Redesigning a minibinder against an eL8/eL30-family protein

The target was a protein from Bacillota that contains a ribosomal protein eL8/eL30/eS12/Gadd45 domain. The site comprised one face of a helix, the loop and strand following it, and a patch near the C terminus.

Target sequence: MQKLLNMLGLCARAGRLTTGEKACLDKIRSGGAYVALLDGASAKNAVKSITDACTYHEVPLIRTPEYALGDAIGKPGRMACVVTDEGFAKSIIKIYQSI

Starting minibinder, 94 residues: SQSWAEILEEFRRRARRLAGRYGPGSEAVYDAVRRLMRRRGFSDEDIEEFIRDFREFIERVRPDSERAILLLLIYVAFELGVEAARELAEILER

On the target, the helix ran through Lys44, Lys48, Thr51, Asp52, Thr55 and Tyr56, the loop included Glu58, Val59 and Pro60, and Leu61 lay in the strand. The binder faced this surface mainly with helices 1, 3 and 4. All structures and binding changes described here were computed predictions, not laboratory measurements.

A script made each trial's replacements in the running best, which was initially the starting design. Replacements always refer to binder residues.

1. The first trial was p.Leu8Glu/p.Phe57Val/p.Glu79Met. Leu8, in helix 1, had rested against target Glu58; Phe57, in helix 3, had covered Asp52, Thr55 and Tyr56; and Glu79, in helix 4, had grazed Thr51. The variant scored far below the start. It docked differently, with Glu8 pairing with target Arg13, Val57 against Phe88 and Met79 brushing Asn6. A carboxylate beside Glu58 and a smaller side chain at 57 may both have disfavored the original pose.

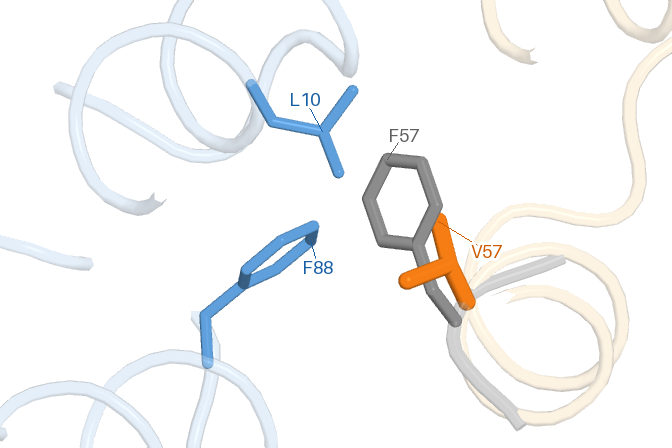
p.Phe57Val near target Leu10 and Phe88, with the old binder laid onto the new pose; close-ups show the old side chain in gray, the new in orange and target residues in blue. Throughout, dashed lines are the polar contacts of just the one model drawn; only those that persist from model to model count as bonds in the text.

2. Next came p.Trp4Ala. This helix 1 tryptophan had hydrogen-bonded to the backbone of target Glu58 and lain against Glu58 and Pro60. The replacement was predicted to impair binding severely, and no reliable complex emerged. A methyl group offers neither the indole's broad surface nor its NH donor, which suggested that the ring anchored the binder to the loop.

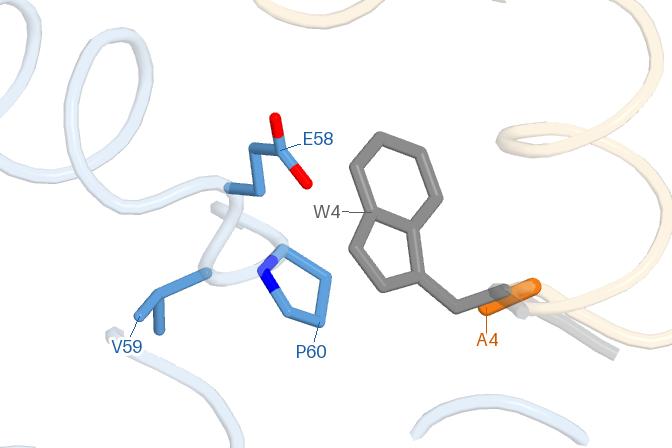
p.Trp4Ala overlaid on the earlier pose, with target Glu58, Val59 and Pro60.

3. With p.Trp4Glu, the same ring on target Glu58 and Pro60 gave way to an acid. This underperformed badly in silico, leaving the binder's placement uncertain. Charge repulsion from Glu58 was possible, but loss of the indole was the simpler explanation for both alanine and glutamate.

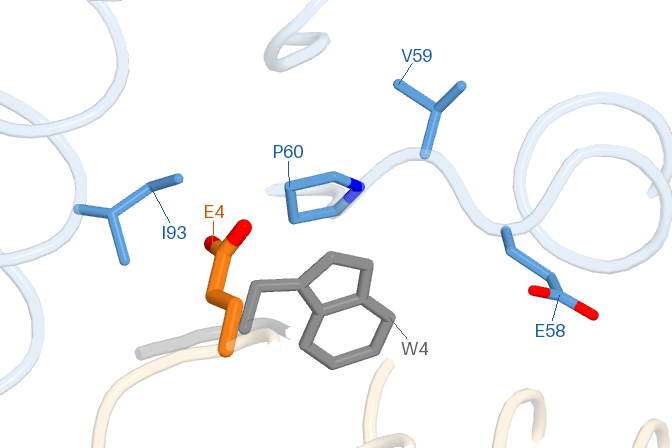
p.Trp4Glu overlaid on the earlier pose, with target Glu58, Val59, Pro60 and Ile93.

4. In p.Phe50Val/p.Phe57Leu/p.Glu66Asp, only Phe57 had made steady contact, across target Asp52, Thr55 and Tyr56. The variant scored about level with the running best and was not kept. Leu57 held Asp52 and Thr55 but lost Tyr56, which binder Leu71 now reached, while binder Tyr75 picked up Thr55. Neighboring side chains apparently compensated for the smaller hydrophobe.

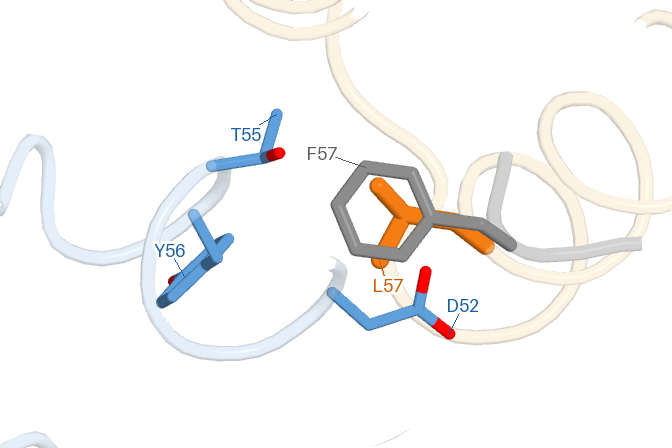
p.Phe57Leu with target Asp52, Thr55 and Tyr56.

5. The replacement p.Gln2Asn shortened a residue in the binder's N-terminal loop that had made a backbone hydrogen bond with target Gln97. Predicted binding was essentially unchanged, and Gln2 stayed. Asn2 made the same bond, as might be expected when a contact uses the main chain.

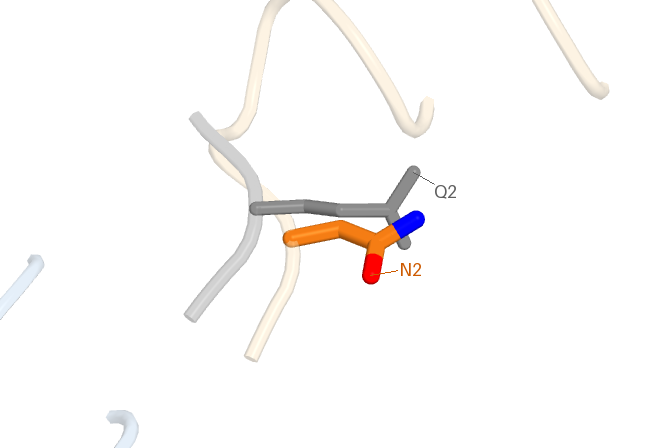
p.Gln2Asn, with no target residue near enough to be drawn.

6. Arg12, in helix 1, had formed a salt bridge with target Glu58, and p.Arg12Phe put an aromatic ring there. The change was expected to reduce affinity sharply. The binder had no dependable pose, probably because phenylalanine could neither balance the carboxylate's charge nor donate hydrogen bonds to it.

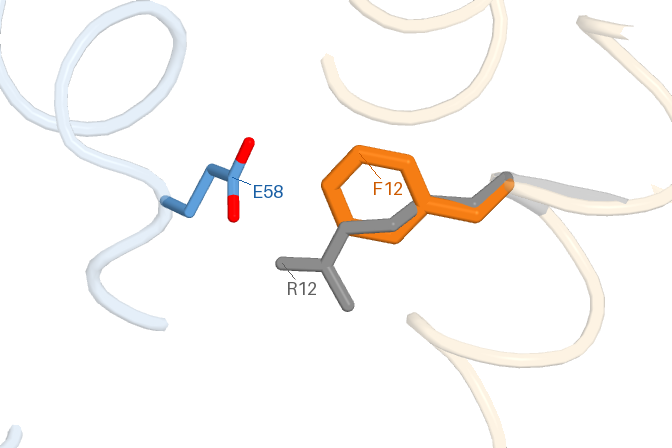
p.Arg12Phe overlaid on the earlier pose, with target Glu58.

7. The trial p.Ser1Arg/p.Arg12Ala/p.Val61Ile altered a serine that skimmed target Gln97, the arginine paired with Glu58, and a helix 3 valine against Tyr56. It came out far behind in the prediction, without a trustworthy docking. Given trial 6, the missing salt bridge was the likeliest cause, though the other replacements could have contributed.

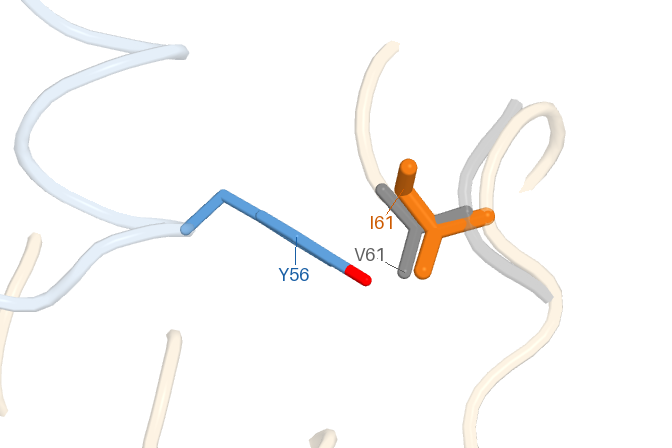
p.Val61Ile overlaid on the earlier pose, with target Tyr56.

8. In p.Ile51Val/p.Asp53Asn/p.Glu79Met, Ile51 of helix 3 had lacked steady target contact, Asp53 had made a backbone hydrogen bond with target Lys48, and Glu79 had only brushed Thr51. The combination outperformed the start in silico and became the running best. Val51 stayed clear of the target, Asn53 kept the bond, and Met79 settled against Thr51. A flexible nonpolar chain plausibly suited threonine's methyl group better than a carboxylate did. Met79 was never tested alone, however, and had also been part of trial 1.

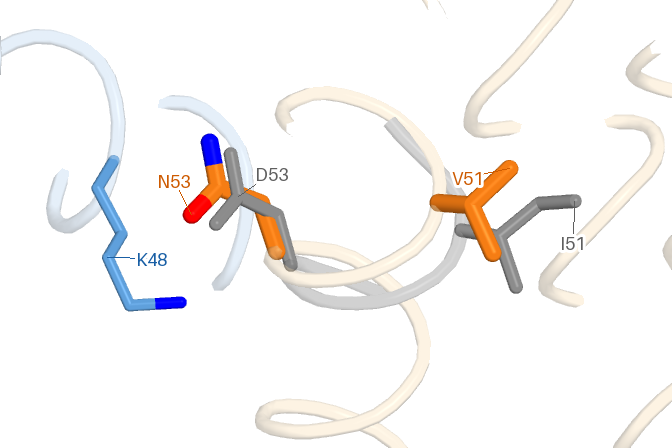
p.Asp53Asn and p.Ile51Val with target Lys48.

9. Then came p.Arg12Asn/p.Arg60Leu/p.Ile74Glu. Arg12 had paired with target Glu58; Arg60, in helix 3, had paired with Asp52 while lying near the like-charged Lys48; and Ile74, in helix 4, had touched Thr55 and Glu58. This set scored far below the running best and yielded no credible pose. Removing positive partners from the target's acids while adding negative charge beside Glu58 probably spoiled the electrostatic match.

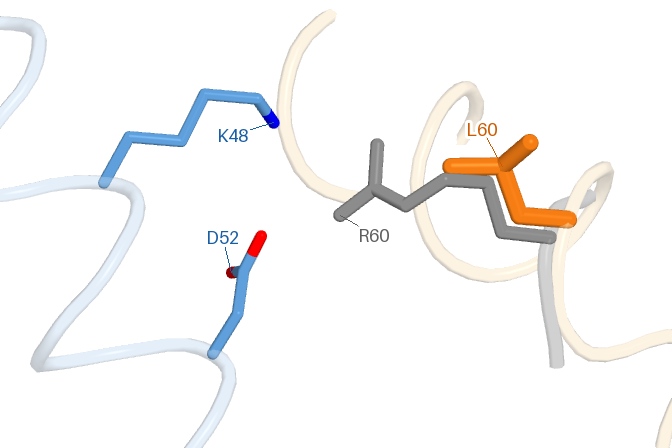
p.Arg60Leu overlaid on the earlier pose, with target Lys48 and Asp52.

10. The single replacement p.Phe78Asp removed a helix 4 ring that had lain across target Cys54, Thr55, Pro60 and Leu61. It was predicted to improve binding and was carried forward. Asp78 still touched Pro60 and Leu61 and now hydrogen-bonded to the Leu61 backbone. Binder Trp4 gained target Val59 and binder Tyr75 gained Thr55, while Asn53 lost its bond to Lys48. The start of the target strand seemed to offer a backbone NH that a short polar side chain could satisfy and a phenyl ring could not.

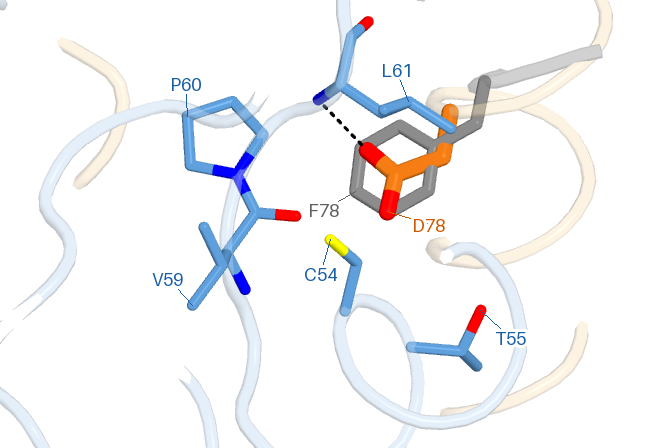
p.Phe78Asp with target Cys54, Thr55, Val59, Pro60 and Leu61.

11. With p.Phe57Tyr/p.Leu70Met/p.Tyr75Arg, the changes fell on the ring over target Asp52, Thr55 and Tyr56, a helix 4 leucine at the fringe of Glu58, and a helix 4 tyrosine on Thr51 and Thr55. The variant underperformed by a wide margin in silico, and its pose was unresolved. Arginine may have covered the threonines poorly, or the added hydroxyl at 57 may have lacked room.

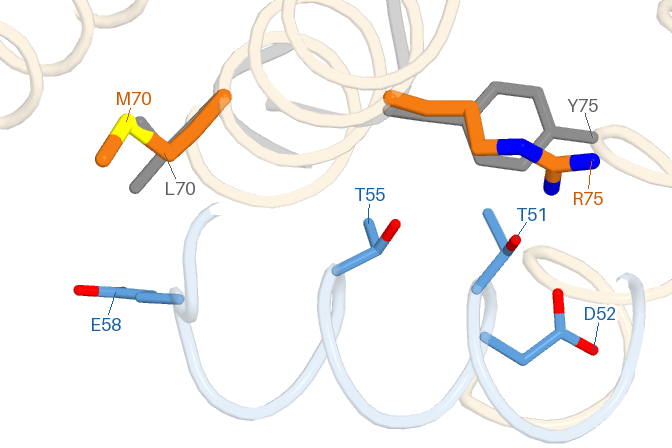
p.Tyr75Arg and p.Leu70Met overlaid on the earlier pose, with target Thr51, Asp52, Thr55 and Glu58.

12. The trial p.Phe57Leu/p.Tyr75Leu/p.Met79Leu put leucines along the target helix. Phe57 had touched Asp52, Thr55 and Tyr56, Tyr75 had touched Thr51 and Thr55, and Met79 by now reached Val47 as well as Thr51. A large drop in affinity was predicted, with no convincing complex. Leu57 had been tolerated in trial 4 with Tyr75 present, so losing both rings may have been too much, although Leu79 and the changed background could also have mattered.

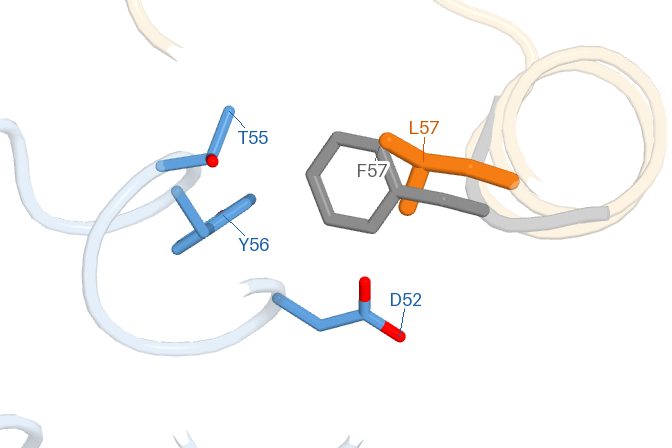
p.Phe57Leu overlaid on the earlier pose, with target Asp52, Thr55 and Tyr56.

13. Helix 4 received p.Leu71Lys/p.Asp78Trp/p.Met79Leu. Leu71 had sat on target Thr55, Asp78 had touched Pro60 and bonded to Leu61, and Met79 had spanned Val47 and Thr51. The design came out well behind in the prediction. Lys71 kept Thr55, bonded to the Thr55 and Tyr56 backbone and paired with Glu58, but binder Arg67 lost its own salt bridge to Glu58. Trp78 lay on Val59, Pro60 and Leu61 without a hydrogen bond, Leu79 kept only Thr51, and binder Trp4 lost Val59. The new contacts seemed to displace more useful ones.

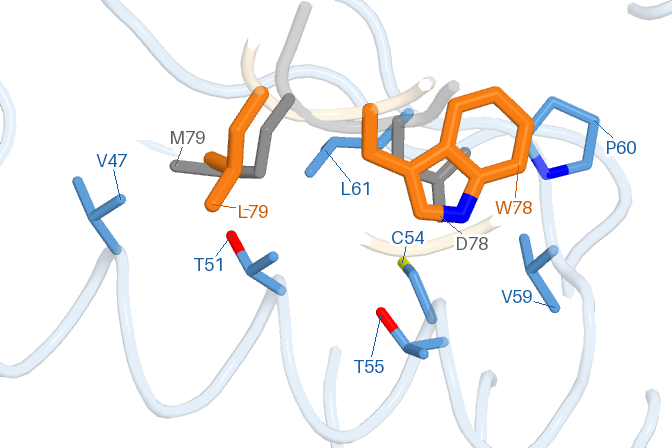
p.Asp78Trp and p.Met79Leu with target Val47, Thr51, Thr55, Val59, Pro60 and Leu61.

14. In p.Phe57Ile/p.Leu70Ile/p.Tyr75Ile, isoleucine replaced the rings lying along target Thr51, Asp52, Thr55 and Tyr56, plus the leucine grazing Glu58. The result scored far below the running best and could not be placed reliably. Beta-branched side chains cover less surface than rings and favor helices less than leucine does, and either effect may have counted.

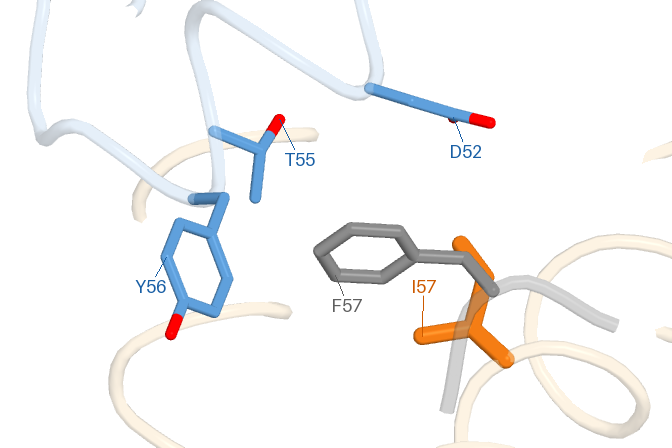
p.Phe57Ile overlaid on the earlier pose, with target Asp52, Thr55 and Tyr56.

15. The next set was p.Arg60Gly/p.Arg67Lys/p.Ile74Met. Arg60 had paired with target Asp52, Arg67 of helix 4 had paired with Glu58 and bonded to the Tyr56 backbone, and Ile74 had rested on Thr55 and Glu58. These replacements were predicted to impair binding greatly. Gly60 made no lasting contact and Lys67 scarcely reached Glu58, though Met74 kept isoleucine's partners. Elsewhere in the binder, Asn53 regained its bond to Lys48, Asp78 gained bonds to Thr55 but left Pro60, and Trp4 stopped packing against Glu58. The lost salt bridges probably outweighed the gains, and glycine may have loosened helix 3.

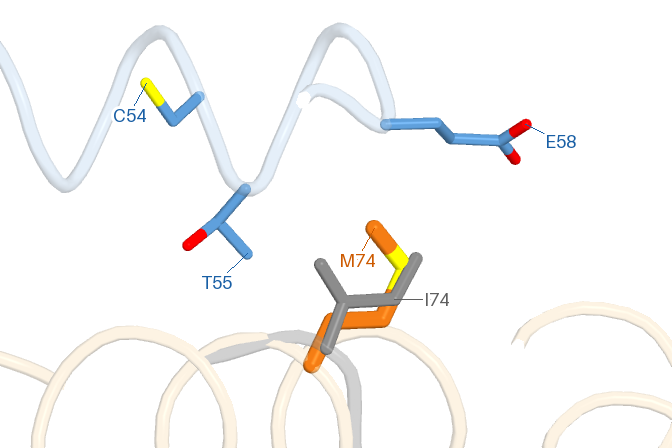
p.Ile74Met with target Cys54, Thr55 and Glu58.

16. In p.Glu49Tyr/p.Val61Thr/p.Leu71Asn, Glu49 of helix 3 had formed a salt bridge with target Lys44, Val61 had touched Tyr56, and Leu71 had touched Thr55. The variant fell far behind in the prediction, with no well-defined pose. Losing the ion pair and making the patch on Thr55 and Tyr56 more polar were both plausible causes.

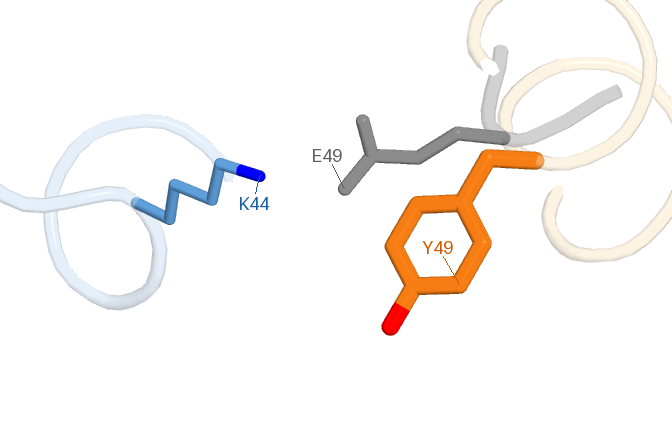
p.Glu49Tyr overlaid on the earlier pose, with target Lys44.

17. The trial p.Ile69Phe/p.Leu71Tyr/p.Asp78Asn stayed within helix 4. Ile69 had made no steady target contact, Leu71 had rested on target Thr55, and Asp78 had touched Pro60 and bonded to the Leu61 backbone. It was expected to enhance affinity and became the running best. Tyr71 covered both Thr55 and Tyr56, binder Tyr75 gave up Thr55, and Phe69 stayed off the interface. Asn78 kept its packing and bonded to the backbone of both Val59 and Leu61. An amide can donate as well as accept hydrogen bonds, which probably suited this exposed backbone, but the credit could not be divided among the replacements.

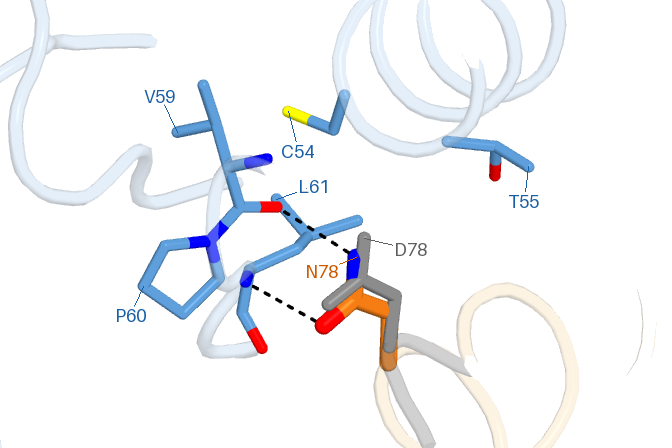
p.Asp78Asn with target Cys54, Thr55, Val59, Pro60 and Leu61.

18. With p.Leu8Asn/p.Phe57Ala/p.Tyr71Asp, small residues replaced the leucine on target Glu58, the phenylalanine on Asp52, Thr55 and Tyr56, and the tyrosine on Thr55 and Tyr56. The variant underperformed heavily in silico and gave no reliable docking. Much of the nonpolar cover was gone, and Asp71 probably added unwelcome charge near Glu58.

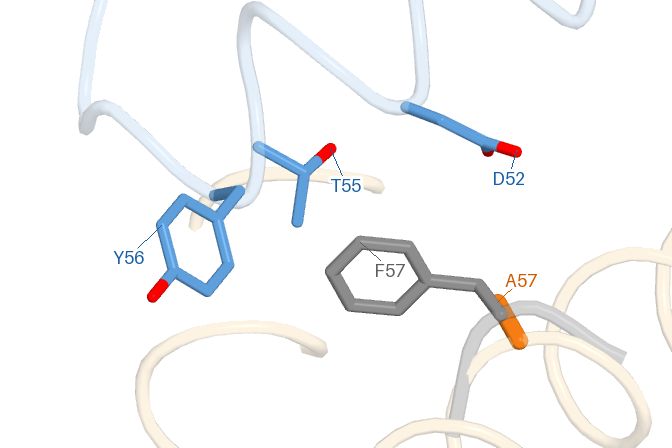
p.Phe57Ala overlaid on the earlier pose, with target Asp52, Thr55 and Tyr56.

The best design overall came from trial 17. It scored far above the start, had a confidently predicted interface, and carried p.Ile51Val/p.Asp53Asn/p.Ile69Phe/p.Leu71Tyr/p.Phe78Asn/p.Glu79Met.

Final sequence: SQSWAEILEEFRRRARRLAGRYGPGSEAVYDAVRRLMRRRGFSDEDIEEFVRNFREFIERVRPDSERAFLYLLIYVANMLGVEAARELAEILER

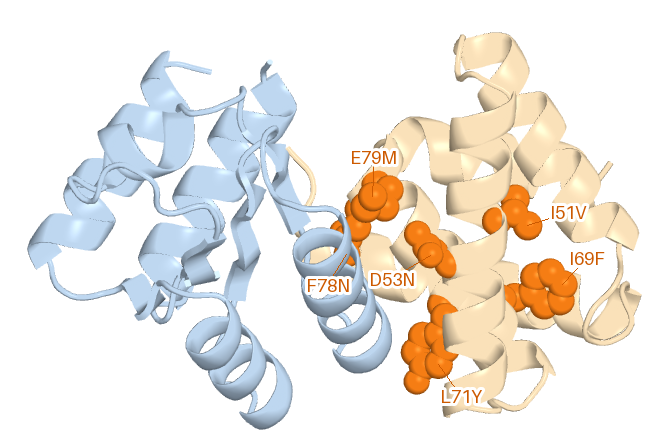
The whole final complex, with the target in pale blue, the binder in pale orange and side chains that differ from the start as orange spheres.

The predictions favored a binder that surrounded target Glu58, with Arg12 and Arg67 supplying positive charge, Leu8 and Ile74 packing alongside, and Trp4 gripping the loop. Trp4 and Arg12 had the clearest evidence, since replacing either alone was very costly in silico. At binder position 78, the preference was for a short polar side chain that could bond to the target backbone around Val59 and Leu61, with asparagine in the best design.

Along the target helix, the predictions favored broad aromatic or nonpolar cover: Phe57, Val61 and Tyr71 around Thr55 and Tyr56, and Tyr75 and Met79 on Thr51. Complementary charges completed the final model, pairing binder Glu49 with target Lys44, Glu56 with Lys48 and Arg60 with Asp52. Most of these preferences rested on combined replacements and were therefore less certain. On that evidence, the things to avoid were acids beside Glu58, loss of the arginines, a bulky ring at 78, small polar or charged residues at 71, and shrinking the rings at 57 and 75 together.